The target was the serine protease MucD/AlgY from Alphaproteobacteria.

Target sequence: MFTIVKSMKIANPGALPLIGLSLLLTACATGGNLSGGPRTVNIEAGATPAAAVLNASMNSLLQQTSPSYLTVVVNEKASSSGAQDSDGIPKALTSGSGFVIDSAGYLLTAGHVAVRTGNTVDARGSKGRIYQGKVIAIQRSPDIALIKLRNFSGIPVSPAASPCIRPGAALFSLGKPHAQGDTARIGQLKSMSFGRPVSYSGFGYPDAMVLRMSTRKGESGGPVFNQQAKLSGMMVSTLSDGKGRSLNLAHALPADMLAKFACANFSCSPAWRRLAASSYKSCKA

Starting minibinder sequence: MKKETKLPIFDENGNIVYIELLDEEESDDPDVKKFRVITYIVTTDKDGKKTVKESEGEVLVKPI

Folding the sequences together gives this model.
């Protein structure tokens, strides 16, 4: 009898969302990065016969993997001069891709995407929710970073049992290329080892997997999955000729490099610890 | 050919192309790793005879 229910019950359901949306619109109007809504993933079909094996399975594979994949926007910490636009909104340093390895919201991305520990992150999940987080660890070589997201509610990746991939095996990546929507790319393993170290702008790696795959800026930190939807690597770079034309080759870090970094920086699961104890160098060609 | 240093790809015409990495070069762009390379283009004629054309070039590795 004391239920003072004002009839705040909306006679028009659209009107109440608009009132709540006023608060959200303030956020949307200031950044656009706060816009919600379910994410769609564009599928770029595999061109080779080996990669085409995945083409028919991609909808099922995306259902399994998309919940673990996030786009990331990395903002400079307040200590950076000139890191804000004229409205005082933090200016984005970089944008890239990432994936969650633990249900508590631990996310891997490329070190060169995260830039520096303490940087803030906005990460957009598959249902359109934007999670906030911080870069808590960076390794410059191999080029990996760890981000902790607040209040994450989603499904982490399932890691492969081994870092080893058969040459020619079909793989796919998820990522957010600049000026395009989220994209799934189908390719194949060309080699477990590039055989030469790579460095760029203070980041790099002693070695990487070579994938036959055409990738673009924004896709660094994106997960690479096998045909069983198990995490098998992380995208970091693309190869071009001297005129900047794509060679349809990319570098990805193998899963044992990812696991070694992750397990050194937080209490990782037994599956990740088993990967951390393994080596891509022990794979049979 | 020594497979450890070569990356087989295909050109627009379907020819097999091998890229042999040579020495690293300094890049004017600090965001790019540069390698000198030899590109091998393998052409197979209608009789199955293979010919190889070599050319020098560069491969750039860029973060994405």
């Amino acid at each position: 009898m004391f239920t003072i229910v004002k009839s705040m019950k909306i006679a028009n359901p659209g009107a109440l969302p608009l009132i709540g949306l006023s608060l959200l619109l303030t956020a949307c109007a200031t950044g656009g990065n706060l816009s919600g809504g379910p994410r769609t993933v564009n599928i770029e079909a595999g061109a080779t016969p080996a990669a085409a094996v995945l083409n028919a399975s991609m909808n099922s594979l995306l259902q399994q993997t998309s919940p673990s994949y996030l786009t990331v926007v990395v903002n400079e910490k307040a200590s950076s001069s000139g890191a804000q636009d004229s409205d005082g909104i933090p200016k984005a340093l970089t944008s890239g891709s990432g994936f969650v390895i633990d249900s508590a919201g631990y996310l891997l991305t490329a070190g060169h995407v995260a830039v520096r520990t303490g940087n803030t992150v906005d990460a957009r999940g598959s249902k359109g929710r934007i999670y906030q987080g911080k870069v808590i660890a960076i390794q410059r070589s191999p080029d990996i970073a760890l981000i902790k997201l607040r209040n994450f509610s989603g499904i982490p990746v399932s890691p492969a049992a081994s870092p080893c991939i058969r040459p020619g095996a079909a793989l796919f990546s998820l990522g957010k290329p600049h000026a395009q929507g989220d994209t799934a790319r189908i390719g194949q393993l060309k080699s477990m080892s590039f055989g030469r170290p790579v460095s760029y702008s203070g980041f790099g790696y002693p070695d990487a997997m070579v994938l036959r795959m055409s990738t673009r800026k924004g896709e660094s930190g994106g997960p690479v999955f096998n045909q069983q939807a198990k995490l098998s690597g992380m995208m970091v770079s693309t190869l071009s000729d001297g005129k900047g034309r794509s060679l349809n080759l990319a570098h990805a870090l193998p899963a044992d490099m990812l696991a070694k970094f992750a397990c050194a920086n937080f209490s990782c699961s037994p599956a990740w610890r088993r990967l951390a104890a393994s080596s891509y160098k022990s794979c049979k060609a | 050919m020594k497979k450890e240093t070569k990356l087989p790809i295909f050109d627009e015409n379907g020819n097999i192309v091998y890229i042999e990495l040579l020495d690293e070069e300094e890049s004017d762009d600090p965001d790019v790793k540069k390698f000198r390379v030899i590109t091998y283009i393998v052409t197979t004629d209608k009789d199955g005879k293979k010919t190889v054309k070599e050319s020098e070039g560069e491969v750039l590795v860029k973060p994405i």

All structures and binding changes described here came from computation rather than measurement.

## Mutant 1: I9V, K62S, P63K

Binder I9, in strand 1, touched target L249. In strand 4, K62 shared a backbone hydrogen bond with target T238, and P63 rested against target H112 and Y200. Computed binding held level, so the starting design remained the baseline. The new residues kept these contacts, suggesting tolerant positions.

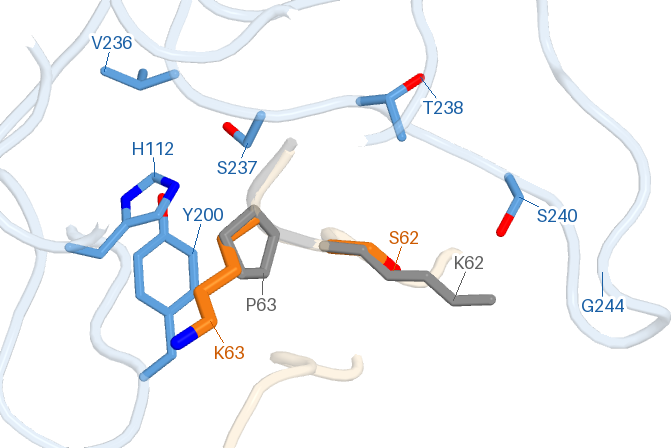
P63K and K62S (old side chains gray, new orange) are shown with target residues (blue) including H112, Y200 and T238. Each close-up shows one of several predicted models, with close polar atoms joined by dashes; the discussion ignores those that don't recur across predictions.

## Mutant 2: L22E, D23H, I64N

In binder strand 2, the L22 backbone bonded to target R196, while D23 had no stable partner. Terminal I64 sat in a pocket formed by target T215–S220 and M235–T238. Computed binding went down, and the replacements were dropped. N64 hydrogen-bonded to target T215 and S237 but lost backbone pairing with E219 and S220 and some packing. Polar asparagine probably filled the pocket less well, although its effect was not isolated.

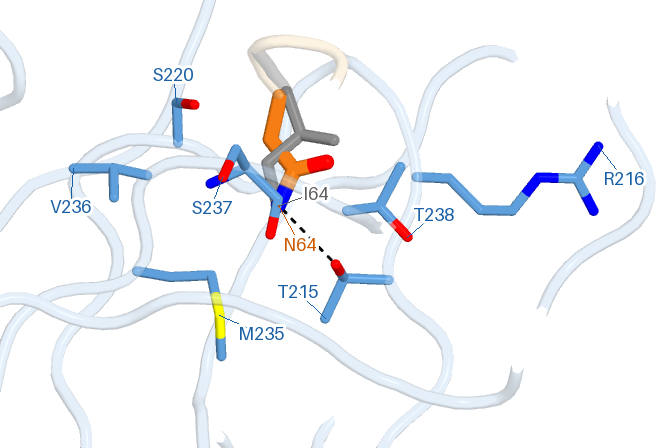
I64N is shown with target T215, S220, M235 and S237.

## Mutant 3: E58P

The backbone of binder E58, in strand 4, paired with target G242. Proline sent computed binding down and was not kept. No reliable pose emerged, but proline lacks an amide hydrogen and may have disrupted the strand pairing.

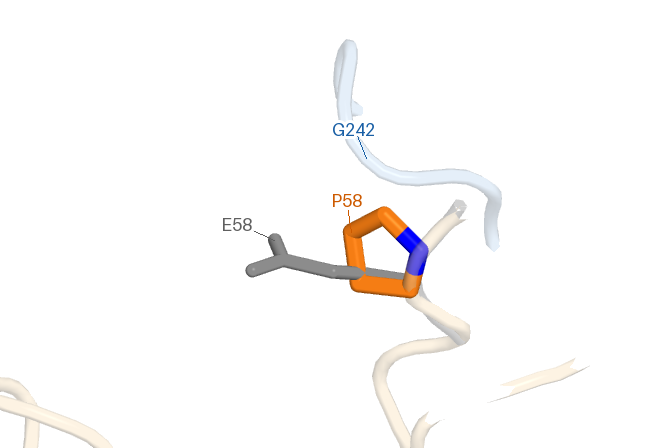
E58P is shown with target G242.

## Mutant 4: V61L

Binder V61, also in strand 4, lay against target V198 and H251. Computed binding went down sharply, so valine stayed. The mutant could not be placed with confidence. Leucine may have been too long for this site, and it favors strands less than β-branched valine does.

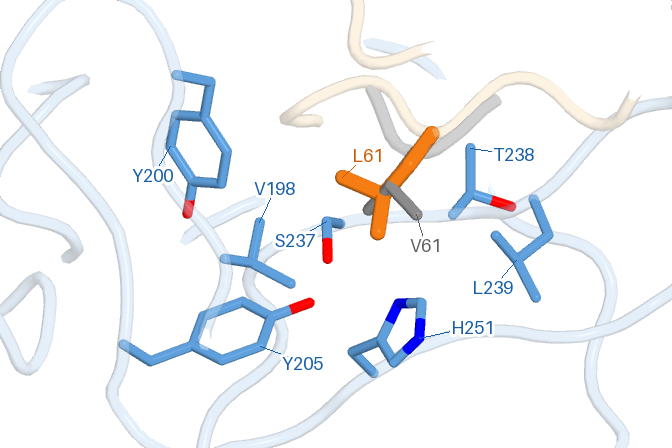
V61L is shown with target V198, L239 and H251.

## Mutant 5: D31H, P63I, I64R

Binder loop residue D31 hydrogen-bonded to target S201, P63 touched target H112 and Y200, and I64 filled the pocket. These replacements drove computed binding far down and were discarded. The resulting pose was uncertain. A long, charged arginine plausibly suited the pocket poorly, but the other changes could also have contributed.

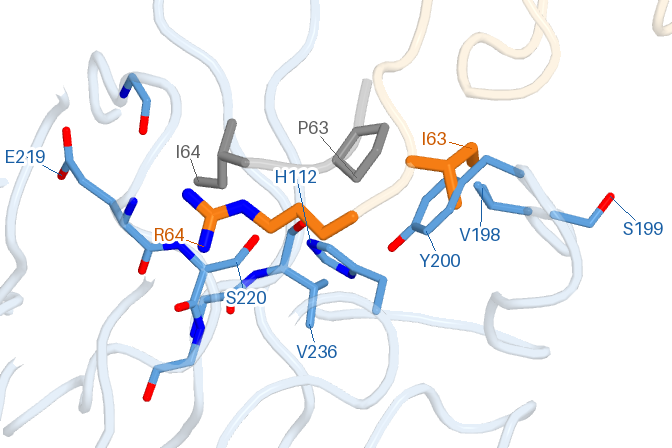
I64R and P63I, laid onto the baseline pose, are shown with target H112, Y200, S220 and M235.

## Mutant 6: K33Q, K62T, P63K

Binder K33, in strand 3, contacted target V198, while K62 paired with target T238 and P63 met target H112 and Y200. Computed binding went up, making this mutant the baseline. Those contacts persisted, Q33 added a hydrogen bond to the target S199 backbone, and binder D31 gained a salt bridge to target K217. The new bonds and threonine's preference for strands may each have helped.

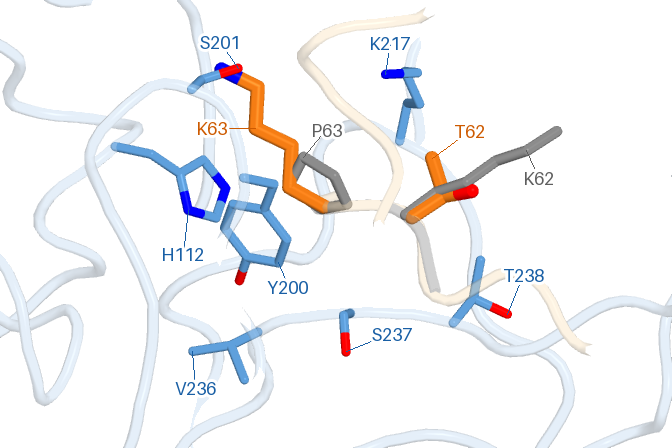
P63K and K62T are shown with target H112, Y200, K217 and T238.

## Mutant 7: K53I, E58Y, K63A

Along binder strand 4, K53 had no lasting target contact, E58 paired with target G242, and K63 leaned on target H112 and Y200. Computed binding was essentially unchanged, and the baseline stood. Y58 preserved the pairing, while A63 kept both neighbors and added a backbone bond to target K217. A long side chain thus seemed unnecessary at 63.

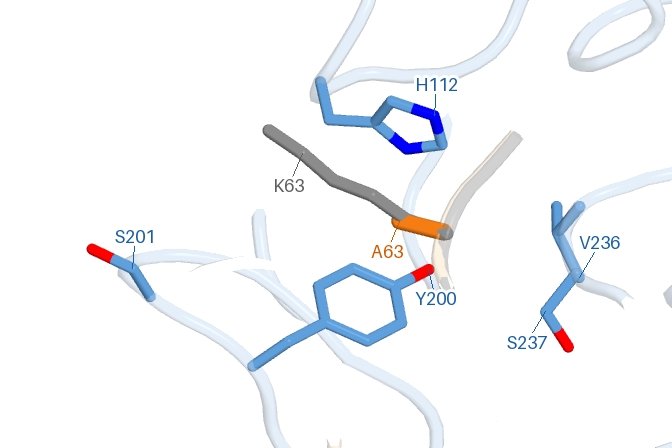
K63A is shown with target H112 and Y200.

## Mutant 8: I16E

Binder I16, in strand 2, made no persistent contact with the target. With glutamate there, computed binding went up, and I16E joined the baseline. E16 also lacked a stable partner, although binder L7 and I9 now touched target K190. Direct contacts did not explain the gain, which may have reflected altered charge or a small shift in pose.

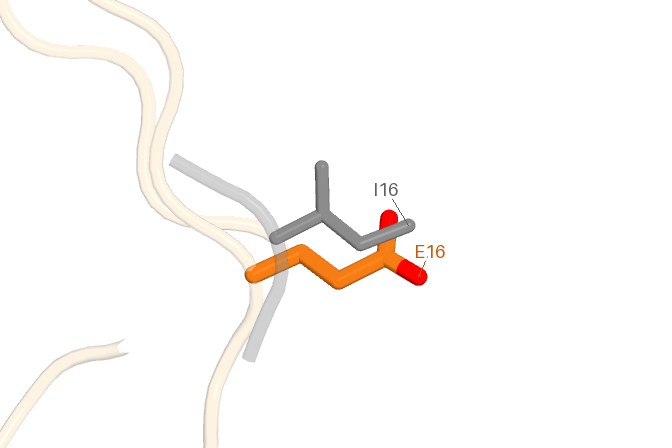
I16E is shown, with no target residue near enough to draw.

## Mutant 9: D31P

From its loop, binder D31 formed a hydrogen bond to target S201 and a salt bridge to K217. Computed binding went down, so aspartate was retained. P31 only grazed target Y200 and S201, and neighboring binder P30 lost its backbone pairing with S201. These losses apparently outweighed new contacts from binder E24 and E26 to target R196 and S199, respectively.

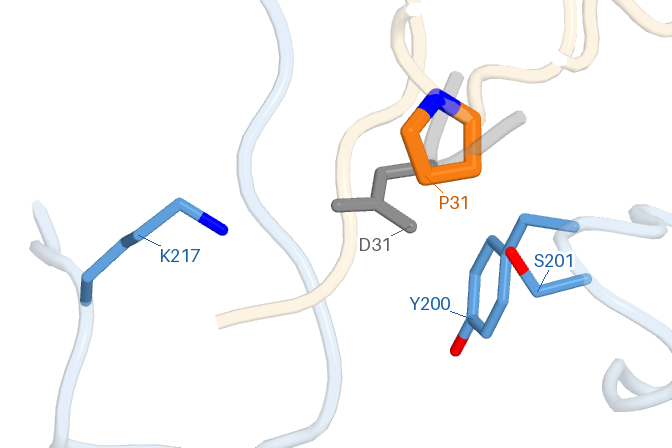
D31P is shown with target Y200, S201 and K217.

## Mutant 10: P8E, I9T, L22Q

In binder strand 1, P8 brushed target R212 and I9 touched target K190 and L249. L22, in strand 2, scarcely reached target R196. Computed binding went up, and all three replacements were carried forward. E8 formed a salt bridge with K190, T9 hydrogen-bonded to the target L247 backbone while still touching L249, and the Q22 backbone bonded to R196. Binder T5 and L7 also gained contacts with target F194. Better polar pairing probably helped, though no single replacement could be credited.

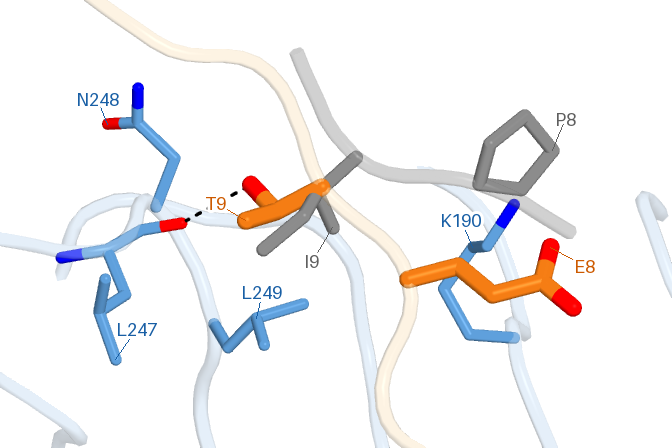
I9T and P8E are shown with target K190, L247 and L249.

## Mutant 11: T9V, D23E, T62K

Binder T9 bonded to target L247 and touched L249, D23 lacked a steady partner, and T62 paired with target T238. This combination took computed binding down and was set aside. V9 packed against both leucines without the hydrogen bond, E23 grazed target R196, and K62 kept the pairing. Because valine resembles threonine in shape, the missing hydroxyl was a plausible cause, though the reversal at 62 may also have mattered.

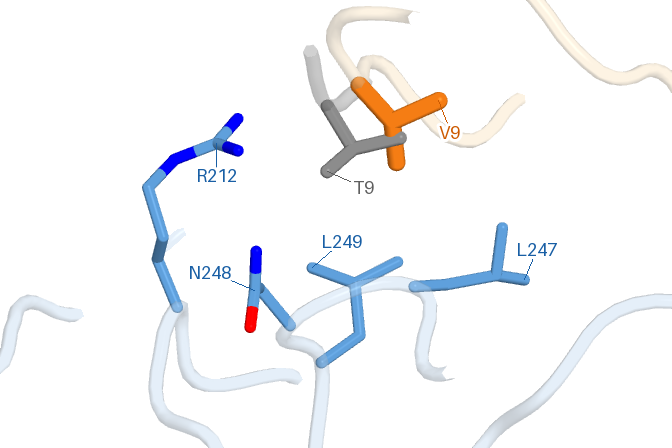
T9V is shown with target L247 and L249.

## Mutant 12: F10I

Binder F10, in strand 1, rested on target R212. Computed binding stayed about the same, and phenylalanine remained. Isoleucine made the same contact, suggesting that an aromatic ring was not required.

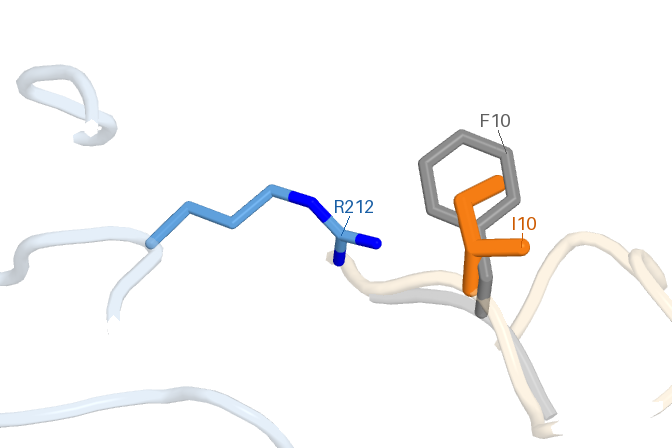
F10I is shown with target R212.

## Mutant 13: E24M, L60F, T62Q

Binder loop residue E24 lightly touched target P197, while L60 and T62 paired with the target backbone at S240 and T238. Computed binding went down, leaving the baseline in place. Both pairings survived, F60 reached target G242, Q62 reached target K217, and M24 stayed peripheral. However, binder T5 lost its hydrogen bond and packing with target F194, which may have outweighed the added contacts.

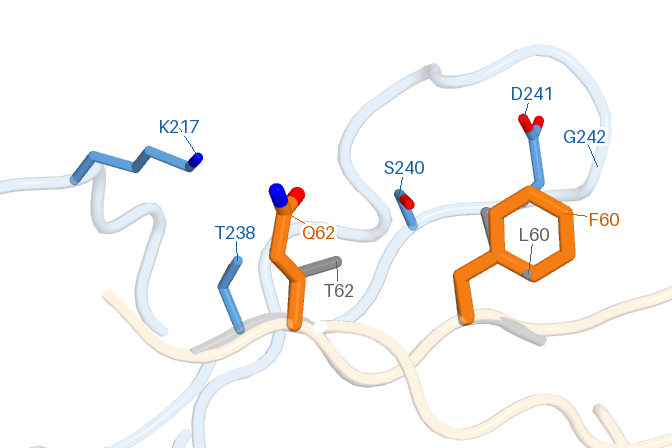
L60F and T62Q are shown with target K217, T238, S240 and G242.

## Mutant 14: K6V

Binder K6, in strand 1, had no stable target partner. Computed binding hardly moved, and the replacement was not adopted. Valine found no partner either, consistent with a side chain outside the interface.

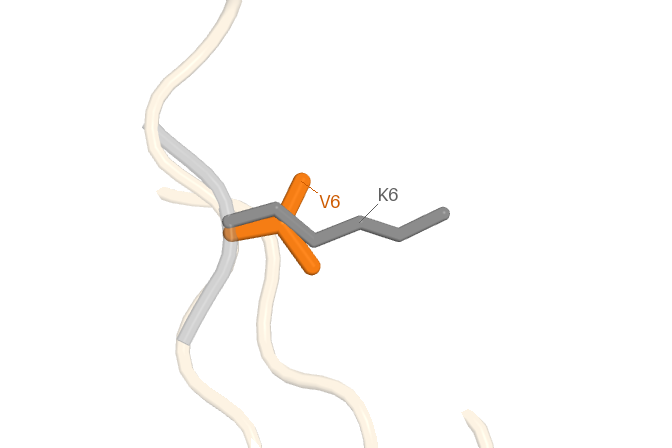
K6V is shown, with no target residue within drawing range.

## Mutant 15: E58Y

Binder E58, paired with target G242, was here changed to tyrosine alone. Computed binding showed no clear change, so glutamate stayed. The pairing persisted, and binder L60 regained contact with G242. The position appeared to act mainly through its backbone, which would explain why it tolerated tyrosine but not proline.

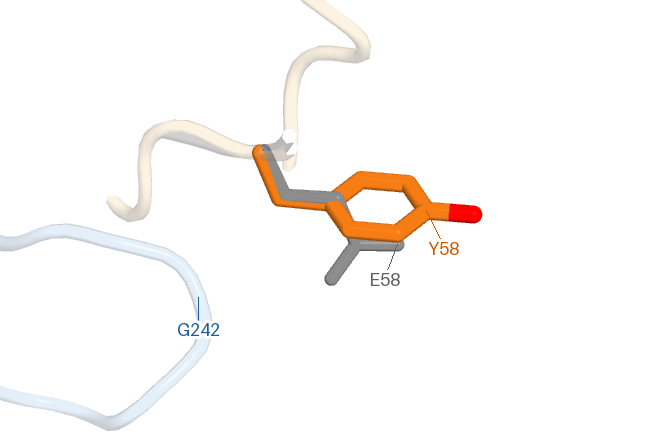
E58Y is shown with target G242.

## Final design and target preferences

The best design carried P8E, I9T, I16E, L22Q, K33Q, K62T and P63K. Its computed binding was far above that of the start, and its interface was predicted with confidence.

Final sequence: MKKETKLETFDENGNEVYIELQDEEESDDPDVQKFRVITYIVTTDKDGKKTVKESEGEVLVTKI

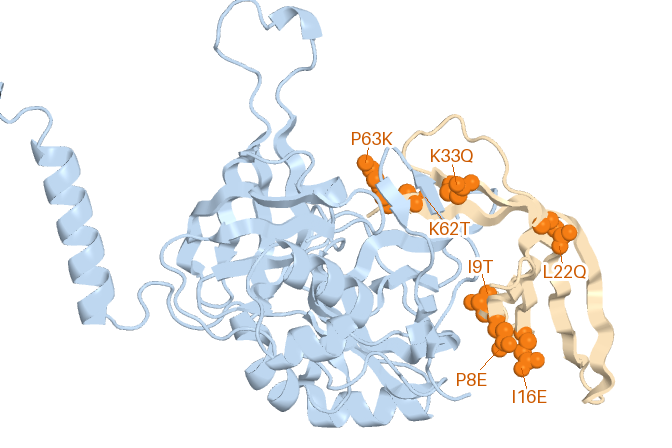
The final complex is shown with the target pale blue, the binder pale orange and the replaced side chains as orange spheres.

The predictions favored a binder strand whose backbone at 58, 60 and 62 paired with target G242, S240 and T238. They favored compact valine at binder 61, against target V198, L239 and H251, and isoleucine at 64 in the pocket around target S220. Nonpolar binder L7, L21 and F35 covered target F194, while I19 and V59 covered target L247, although these positions were never varied.

Around this core, the favored designs offered polar partners: D31 for target S201 and, introduced only in combinations, acidic E8 for target K190 and hydrogen-bonding T9 and Q33 for the target backbone. Glutamate was also preferred at 16 despite making no steady contact. Binder positions 6, 10 and 63 tolerated change. The predictions argued against proline at 31 or 58 and leucine at 61 and, less conclusively, against asparagine or arginine at 64 and bulkier residues at 60 and 62 together.